How do you grip a protein surface where greasy side chains sit among charges and hydrogen-bonding groups? A binder has to cover the first kind without leaving the second buried and unpartnered. That was the problem posed by a patch of strands and loops on our target, a helix-turn-helix domain-containing protein.

Here is the target: MIVKEPVLKNRIRKIPKSFSWIDHRLVRQRYIESCSHEQSALYLFLVCVADARGLSYYADKSIMKQLNMDMNTLRQARSGLIKNNLIAWQEPIYQVLSLEPRVIPRGSGQMMSLAEVLAGAAGGGR

And here is the starting nanobody: QVQLQESGGGLVQAGGSLRLSCAASGSISDFYYVGWYRQAPGKQREFVAISFGGNSHYAGSVKGRFTISRDNAKNTVYLQMNSLEPEDTAVYYCNVLSESGNYWGQGTQVTVSA

Predicted complex (target, then binder):
Amino acid sequence: MIVKEPVLKNRIRKIPKSFSWIDHRLVRQRYIESCSHEQSALYLFLVCVADARGLSYYADKSIMKQLNMDMNTLRQARSGLIKNNLIAWQEPIYQVLSLEPRVIPRGSGQMMSLAEVLAGAAGGGR
Amino acid sequence: QVQLQESGGGLVQAGGSLRLSCAASGSISDFYYVGWYRQAPGKQREFVAISFGGNSHYAGSVKGRFTISRDNAKNTVYLQMNSLEPEDTAVYYCNVLSESGNYWGQGTQVTVSA
């Protein structure tokens, strides 16, 4: 058993009245390993500004200013998050998605790839 | 399943006005947002206007000329288009987002002649 102690005992944070949440599976199921640094920054921003259904809207210029990204960087980060099935985007609306069940092989066996899982779901409207 | 039917498109001269309507089979008060998109020949579909949480938002190219509105009693979304320009020529699509899905109408043609 590893016993964890706070580094600064007088600085333990508390849950505020207004907060956002992040699904632990982003790390535990290795979604974050598919994300660039810019994709992770964009994802965090979208989580922070989303409503209870994961929805927000933002113009590109506003995101670029707040995250200090140029247009090409924003486009690539957004495209990457969409490819990783972490967000949906229909300009100007963003949606932070529920994480899909994911069967990603870890070093050995034959498993369905994420692409195969998504192909089974591709008949749904987008 | 939401069914959407657009109407009000047509041919209009530059500087003219049109009002598009989108009748929905479900209650539009239940939709998270409603919106209008358009697609010109050879181009990708682009954002025009949305109504979200009591607020309205517009693409820069149409801001000040177009107005989105809804009438919950008639279950209808409108796009009032004023000061039309030839560059506004496109097929206009109604779009709604609900918990059950993202739904699109079949589109209505708007043609603005010089």
């Amino acid at each position: 058993m590893i016993v964890k102690e706070p580094v600064l005992k007088n600085r333990i944070r508390k849950i505020p009245k207004s907060f956002s949440w992040i699904d632990h599976r982003l790390v535990r199921q290795r979604y974050i390993e598919s994300c660039s640094h810019e994709q992770s920054a964009l994802y965090l921003f979208l989580v922070c500004v989303a409503d209870a259904r994961g929805l927000s809207y933002y113009a590109d210029k506003s995101i670029m200013k707040q995250l200090n990204m140029d247009m090409n960087t924003l486009r690539q980060a957004r495209s990457g998050l969409i490819k990783n099935n972490l967000i949906a985007w229909q300009e100007p609306i963003y949606q932070v998605l529920s994480l899909e069940p994911r069967v990603i092989p870890r070093g050995s066996g034959q498993m369905m790839s994420l692409a195969e899982v998504l192909a089974g779901a591709a008949g749904g409207g987008r | 399943q939401v069914q959407l039917q657009e109407s009000g498109g047509g041919l209009v001269q530059a500087g003219g006005s049109l009002r598009l309507s989108c009748a929905a089979s479900g209650s539009i008060s239940d939709f998270y947002y409603v919106g209008w998109y358009r697609q010109a020949p050879g181009k990708q579909r682009e954002f025009v206007a949305i109504s979200f949480g009591g607020n309205s938002h517009y693409a820069g190219s149409v801001k000040g000329r177009f107005t989105i509105s809804r009438d919950n009693a008639k279950n209808t979304v409108y796009l009032q288009m004023n000061s039309l320009e030839p560059e506004d020529t496109a097929v206009y699509y109604c779009n709604v987002l609900s918990e059950s899905g993202n739904y699109w109408g079949q589109g209505t043609q708007v043609t603005v002649s010089a």

Whenever I describe a structure or a change in binding, it was computed, not measured. Residues are numbered sequentially along each chain, without an antibody numbering scheme. Each candidate was made from, and compared with, the best design so far, which I'll call the parent.

We began with F52->M in the binder's CDR2 and N95->Y in its framework, and predicted binding was weaker. F52 had rested against target Y57, while N95 had hydrogen-bonded to target Q90. The candidate could not be placed reliably, so I can't say what the new side chains did.

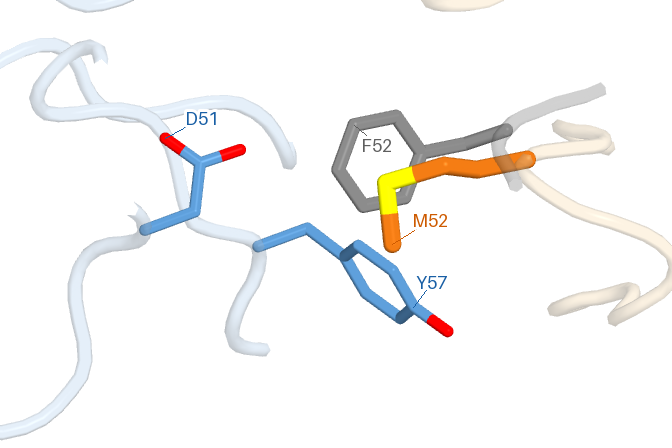
F52->M near target D51 and Y57, with the old side chain gray, the new one orange and target residues blue. Only one of the repeated predictions is pictured each time, with dashes for its possible hydrogen bonds; a bond that most other predictions lack is treated as absent in the text.

With N95->A and E99->S, predicted affinity fell. Alanine cannot make the side-chain hydrogen bond to target Q90, whereas E99, in CDR3, had no lasting contact to lose. That made position 95 the likelier cause, though the binding geometry was uncertain.

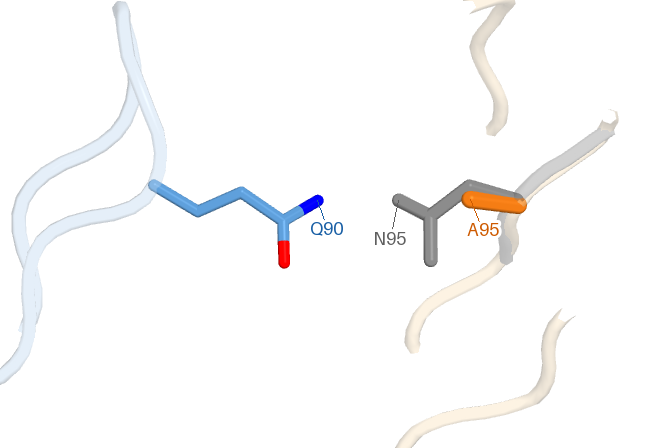
N95->A beside target Q90, with the candidate laid onto the parent's pose.

Pairing Y32->N in CDR1 with N95->L weakened the modelled interaction. Gone were a ring that had lain against target R53 and L55 and the amide that had bonded to target Q90. Either might have mattered, and no trustworthy pose emerged.

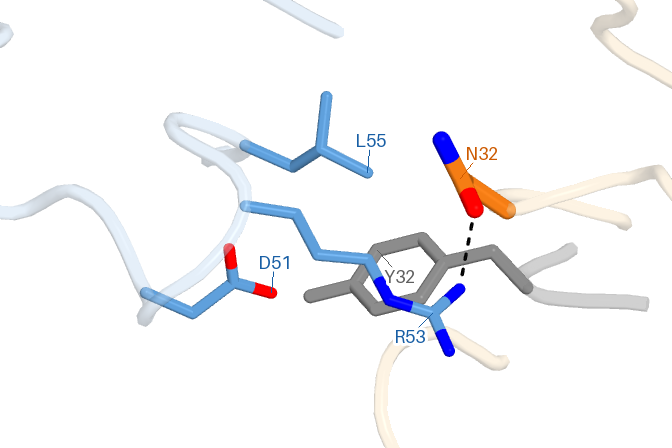
Y32->N near target D51, R53 and L55.

In CDR2, a candidate carrying I50->V and H57->D was predicted to bind worse. I50 had touched target P92 and I93, and H57 had both leaned on and hydrogen-bonded to target Y57. Perhaps the shorter side chains fell short of those partners, but their placement was unresolved.

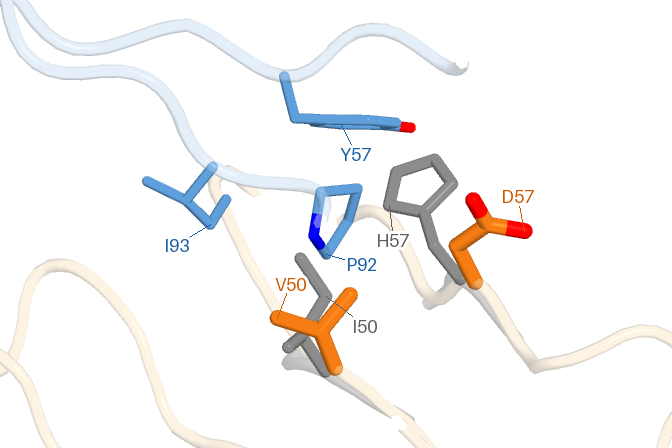
I50->V and H57->D with target Y57, P92 and I93.

Then came Y32->E alone, and predicted affinity rose. The glutamate gave up tyrosine's contacts with target R53 and L55 and found no regular partner, so we can't invoke a salt bridge. Elsewhere, binder Y33 reached target Y57, and binder H57 reached target A59 and P92, suggesting that the interface had resettled. This became the parent.

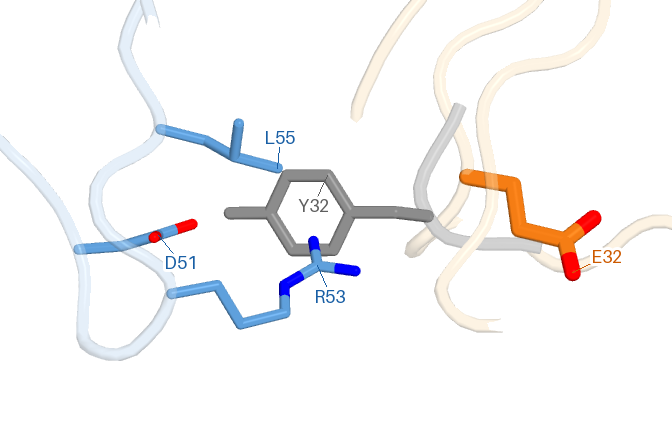
Y32->E near target D51, R53 and L55.

Y33->F, in CDR1, left predicted binding about the same. Both rings covered target L55, Y57 and I93, so the hydroxyl seemed dispensable here. The parent kept its tyrosine.

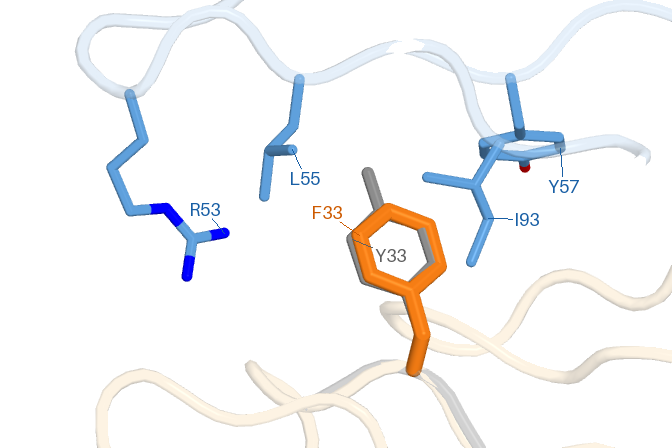
Y33->F among target R53, L55, Y57 and I93, with the parent laid onto the candidate's pose.

N95->Y by itself made predicted binding far weaker. A small amide bonded to target Q90 had become a bulky ring, and the candidate had no convincing placement. I would infer that this framework position suited a compact polar group.

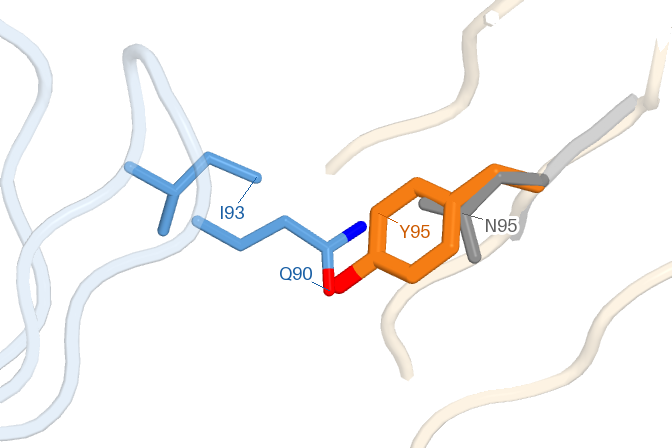
N95->Y beside target Q90 and I93.

With H57->Y and E99->D, predicted affinity hardly moved. The new tyrosine kept target A59 and P92 and added target Y57, while aspartate turned a simple contact with target R53 into a salt bridge. Target Y57 also gained binder I50 but lost binder F52. An attractive new charge pair thus came with no clear net gain, and the parent stayed.

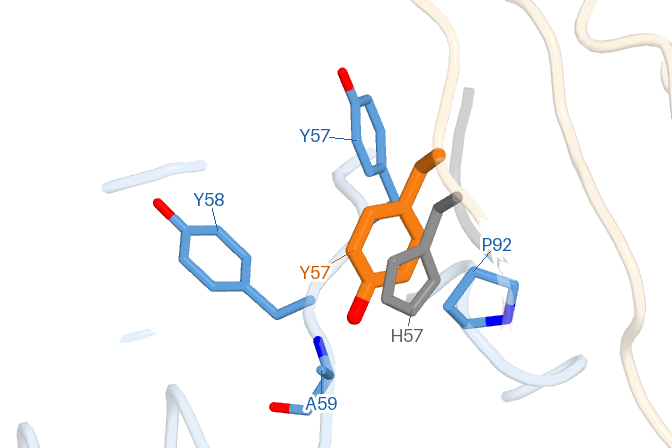
H57->Y against target Y57, Y58, A59 and P92.

Together, Y33->R, N55->G and N95->L were predicted to destabilize the complex greatly. A charged chain replaced the ring over target L55, Y57 and I93, and leucine could not hydrogen-bond to target Q90; binder N55 had only grazed target Y57. Without a dependable pose or separate tests, I can't divide the blame.

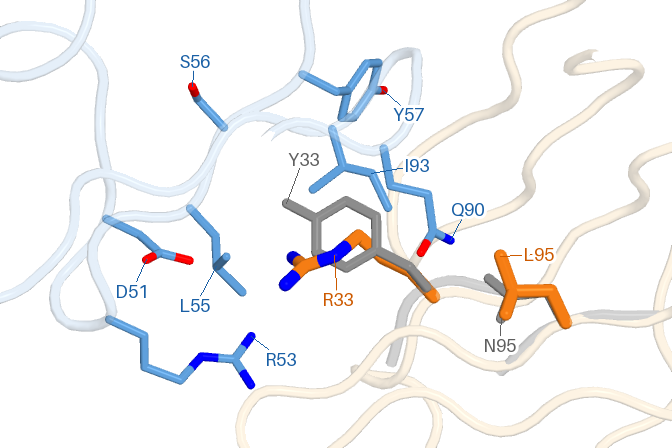
Y33->R and N95->L near target L55, Y57, Q90 and I93, with the candidate laid onto the parent's pose.

F31->E with Y33->F left the modelled interaction essentially unchanged. Binder position 31 merely brushed target R53, even when negatively charged, and F33 again preserved tyrosine's contacts. Neither replacement was kept.

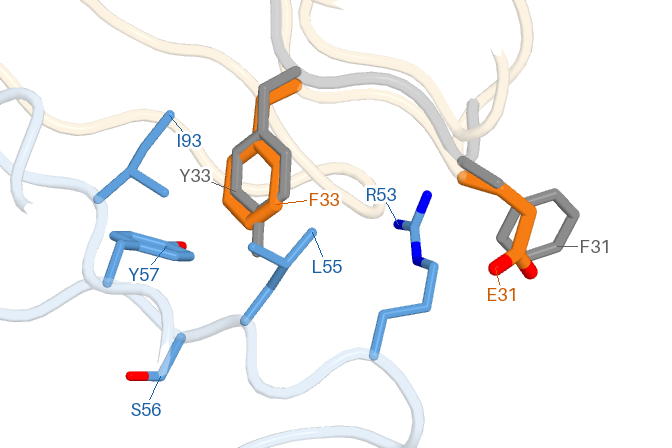
Y33->F and F31->E near target R53, L55, Y57 and I93.

Back in CDR2, I50->L, S56->T and H57->F made predicted binding stronger. L50 retained target P92 and I93 and added target Y57. F57 spread across target Y57, Y58, A59 and P92, where histidine had met only the alanine and proline. Binder position 56 stayed unengaged. Fuller hydrophobic coverage was a plausible reason, though no replacement was isolated, and all three passed into the new parent.

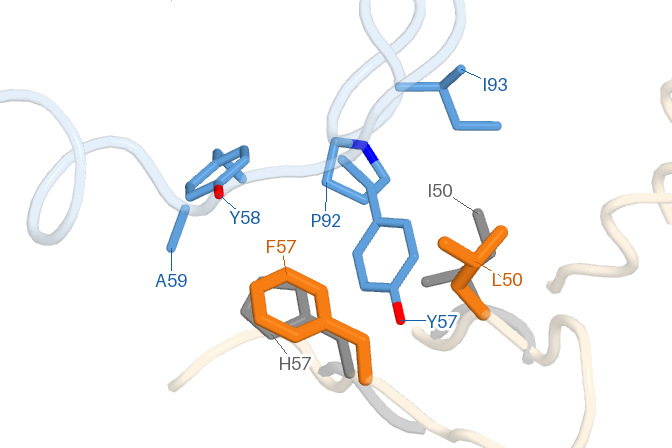
H57->F and I50->L with target Y57, Y58, A59, P92 and I93.

The candidate with F31->L and L97->F was predicted to bind worse. Binder position 31 lost a backbone hydrogen bond to target R53, keeping only a glancing contact. In CDR3, F97 touched target L55 as well as I93, so wider contact there did not rescue the pair.

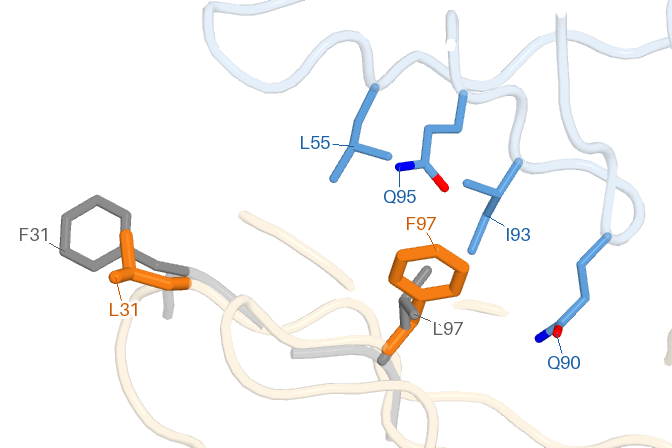
L97->F and F31->L, shown with target L55, Q90, I93 and Q95.

E32->Y restored the original tyrosine, and predicted affinity fell sharply. The ring returned to target R53 and L55 and hydrogen-bonded to the arginine. Binder Y37 gained contact with target E91, while binder L97 lost target I93. These contacts did not readily explain so large a drop.

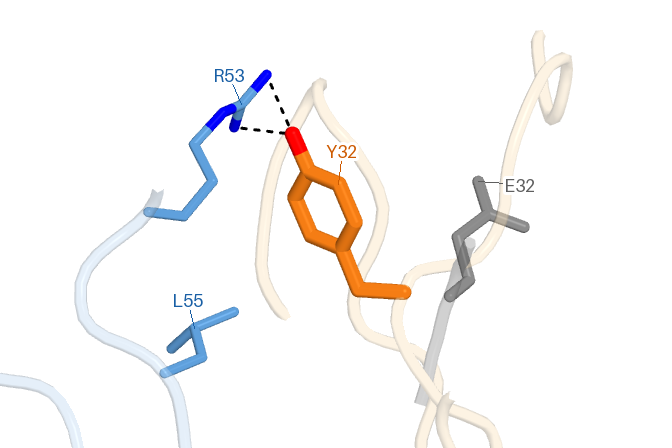
E32->Y beside target R53 and L55.

When E32->Y came with F52->D, the modelled interaction got stronger. Y32 made the contacts I just described. But where F52 had only skimmed target Y57, aspartate sat against it and formed a hydrogen bond, as a carboxylate readily does with a tyrosine hydroxyl. Binder L97 gained target L55, and binder L50 lost target P92. Only D52 distinguished this candidate from the previous one, so it earned the credit in this setting. The new parent carried both replacements.

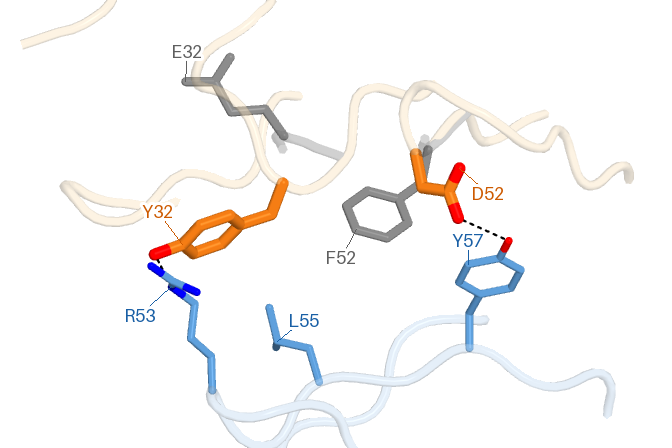
E32->Y and F52->D with target R53, L55 and Y57.

Y33->I with F57->L was predicted to destabilize the complex. I33 held target I93 but let go of target L55 and Y57, and L57 no longer reached target A59, although binder L50 regained target P92. Branched side chains apparently covered this surface less well than rings, at one position or both.

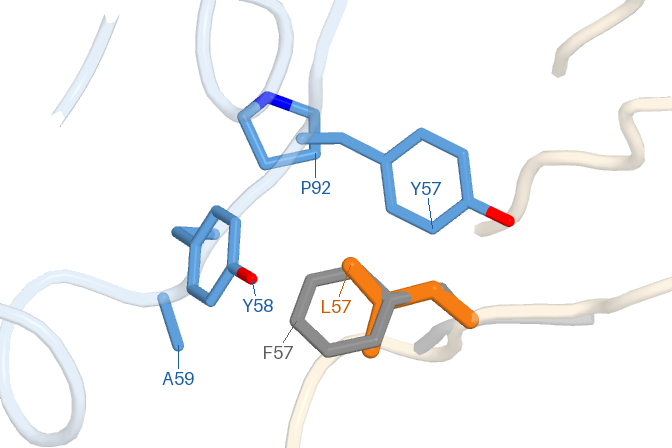
F57->L near target Y57, Y58, A59 and P92.

After D52->M, predicted binding was much weaker. Methionine touched target L55 and Y57, but the hydrogen bond was gone. Binder Y33 also lost those same two partners, and binder L97 lost target I93. My reading is that the short aspartate supplied a polar anchor while leaving its neighbors room.

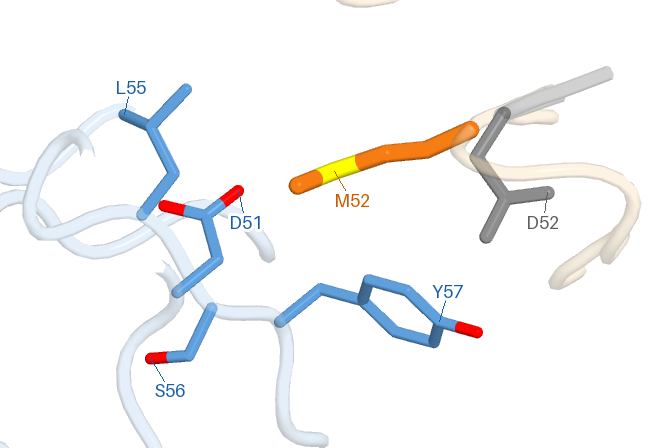
D52->M among target D51, L55, S56 and Y57.

Combining Y32->W, F57->Y and N102->H lowered predicted affinity steeply. W32 still lay on target R53 and L55 but lacked the hydrogen bond to the arginine, and binder L97 slipped off target I93. The new binder Y57 kept phenylalanine's contacts, and H102, in CDR3, still bonded to target Q90. This candidate alone couldn't identify the cause.

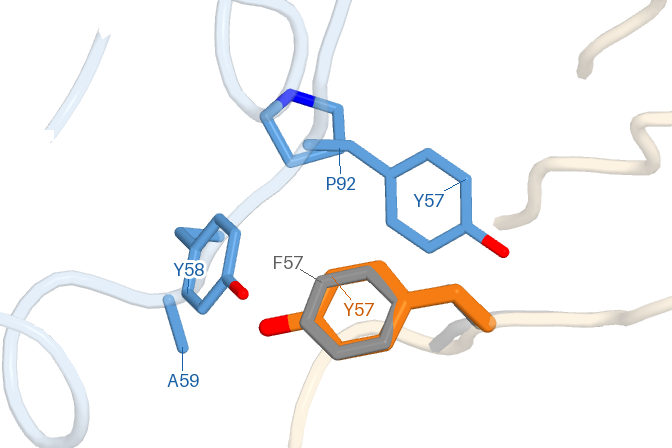
F57->Y, one of three replacements, near target Y57, Y58, A59 and P92.

On its own, F57->Y was predicted to bind about as well as the parent. Either ring covered target Y57, A59 and P92, and binder L50 picked up target P92. That pointed to W32, H102 or the combination as the source of the preceding loss. The parent retained F57.

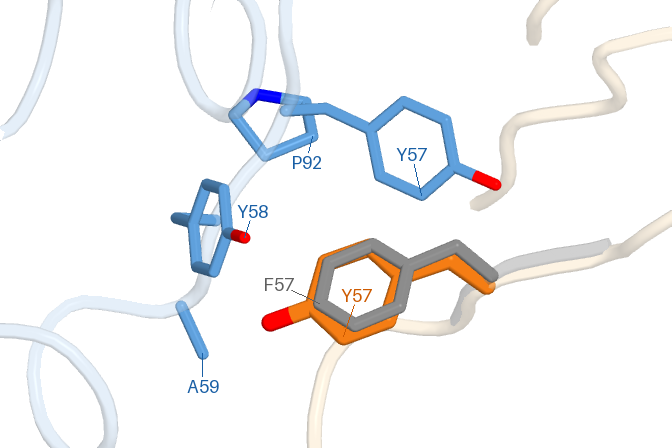
F57->Y alone, near target Y57, Y58, A59 and P92.

With Y33->V, N55->L and N102->L, the modelled interaction became far weaker. The binder lost its ring over target L55, Y57 and I93, along with N102's hydrogen bond to target Q90; its N55 had made only marginal contact. Either loss could have contributed, but the candidate's position on the target was too uncertain to tell.

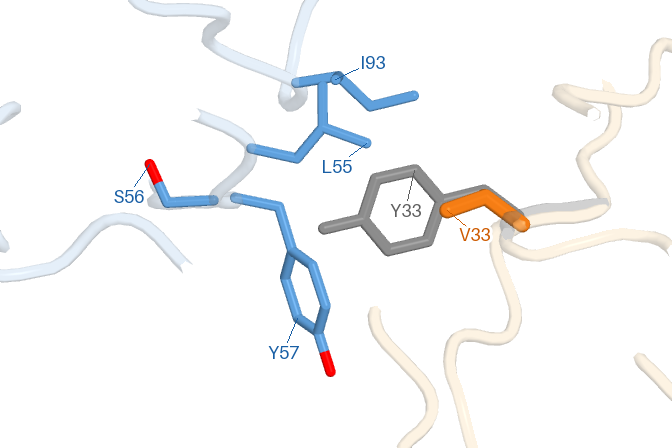
Y33->V near target L55, S56, Y57 and I93, with the candidate laid onto the parent's pose.

So the best design overall was the one produced by E32->Y with F52->D. It differed from the start by I50->L, F52->D, S56->T and H57->F, all in CDR2. It was predicted to bind far better than the starting nanobody, with moderate confidence in the modelled interface.

Here is its sequence: QVQLQESGGGLVQAGGSLRLSCAASGSISDFYYVGWYRQAPGKQREFVALSDGGNTFYAGSVKGRFTISRDNAKNTVYLQMNSLEPEDTAVYYCNVLSESGNYWGQGTQVTVSA

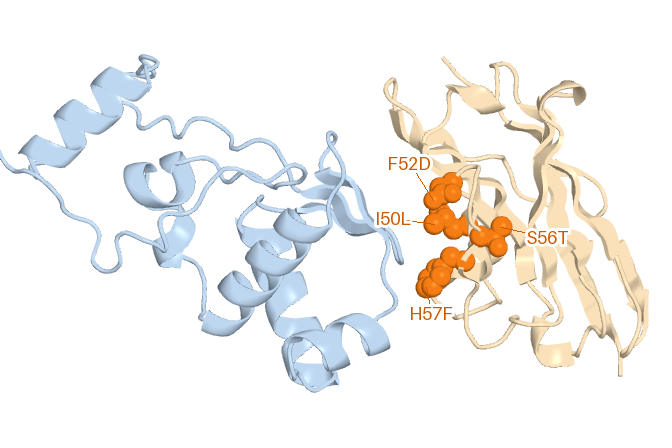
The whole final complex, with the target pale blue, the binder pale orange and side chains that differ from the start as orange spheres.

What, then, did this target want from a binder? The predictions favored aromatic rings at binder position 33, over target L55, Y57 and I93, and at binder position 57, over target Y57, A59 and P92. Tyrosine and phenylalanine served about equally at both. Binder F47, L50 and L97 completed the hydrophobic cover. At binder position 52 they favored a short hydrogen-bond acceptor, aspartate, facing target Y57. Binder position 32 depended on context: glutamate was preferred alongside F52, while the best design paired tyrosine with D52. Glutamate with D52 was never tried.

The predictions also favored keeping binder Y37, N95 and N102 hydrogen-bonded to target Q90, with binder W104 alongside, though of these only N95 was replaced on its own. They argued against bulk or loss of the amide at 95, against methionine at 52 and, more tentatively because other replacements came along, against trading the rings at 33 and 57 for aliphatic or charged side chains.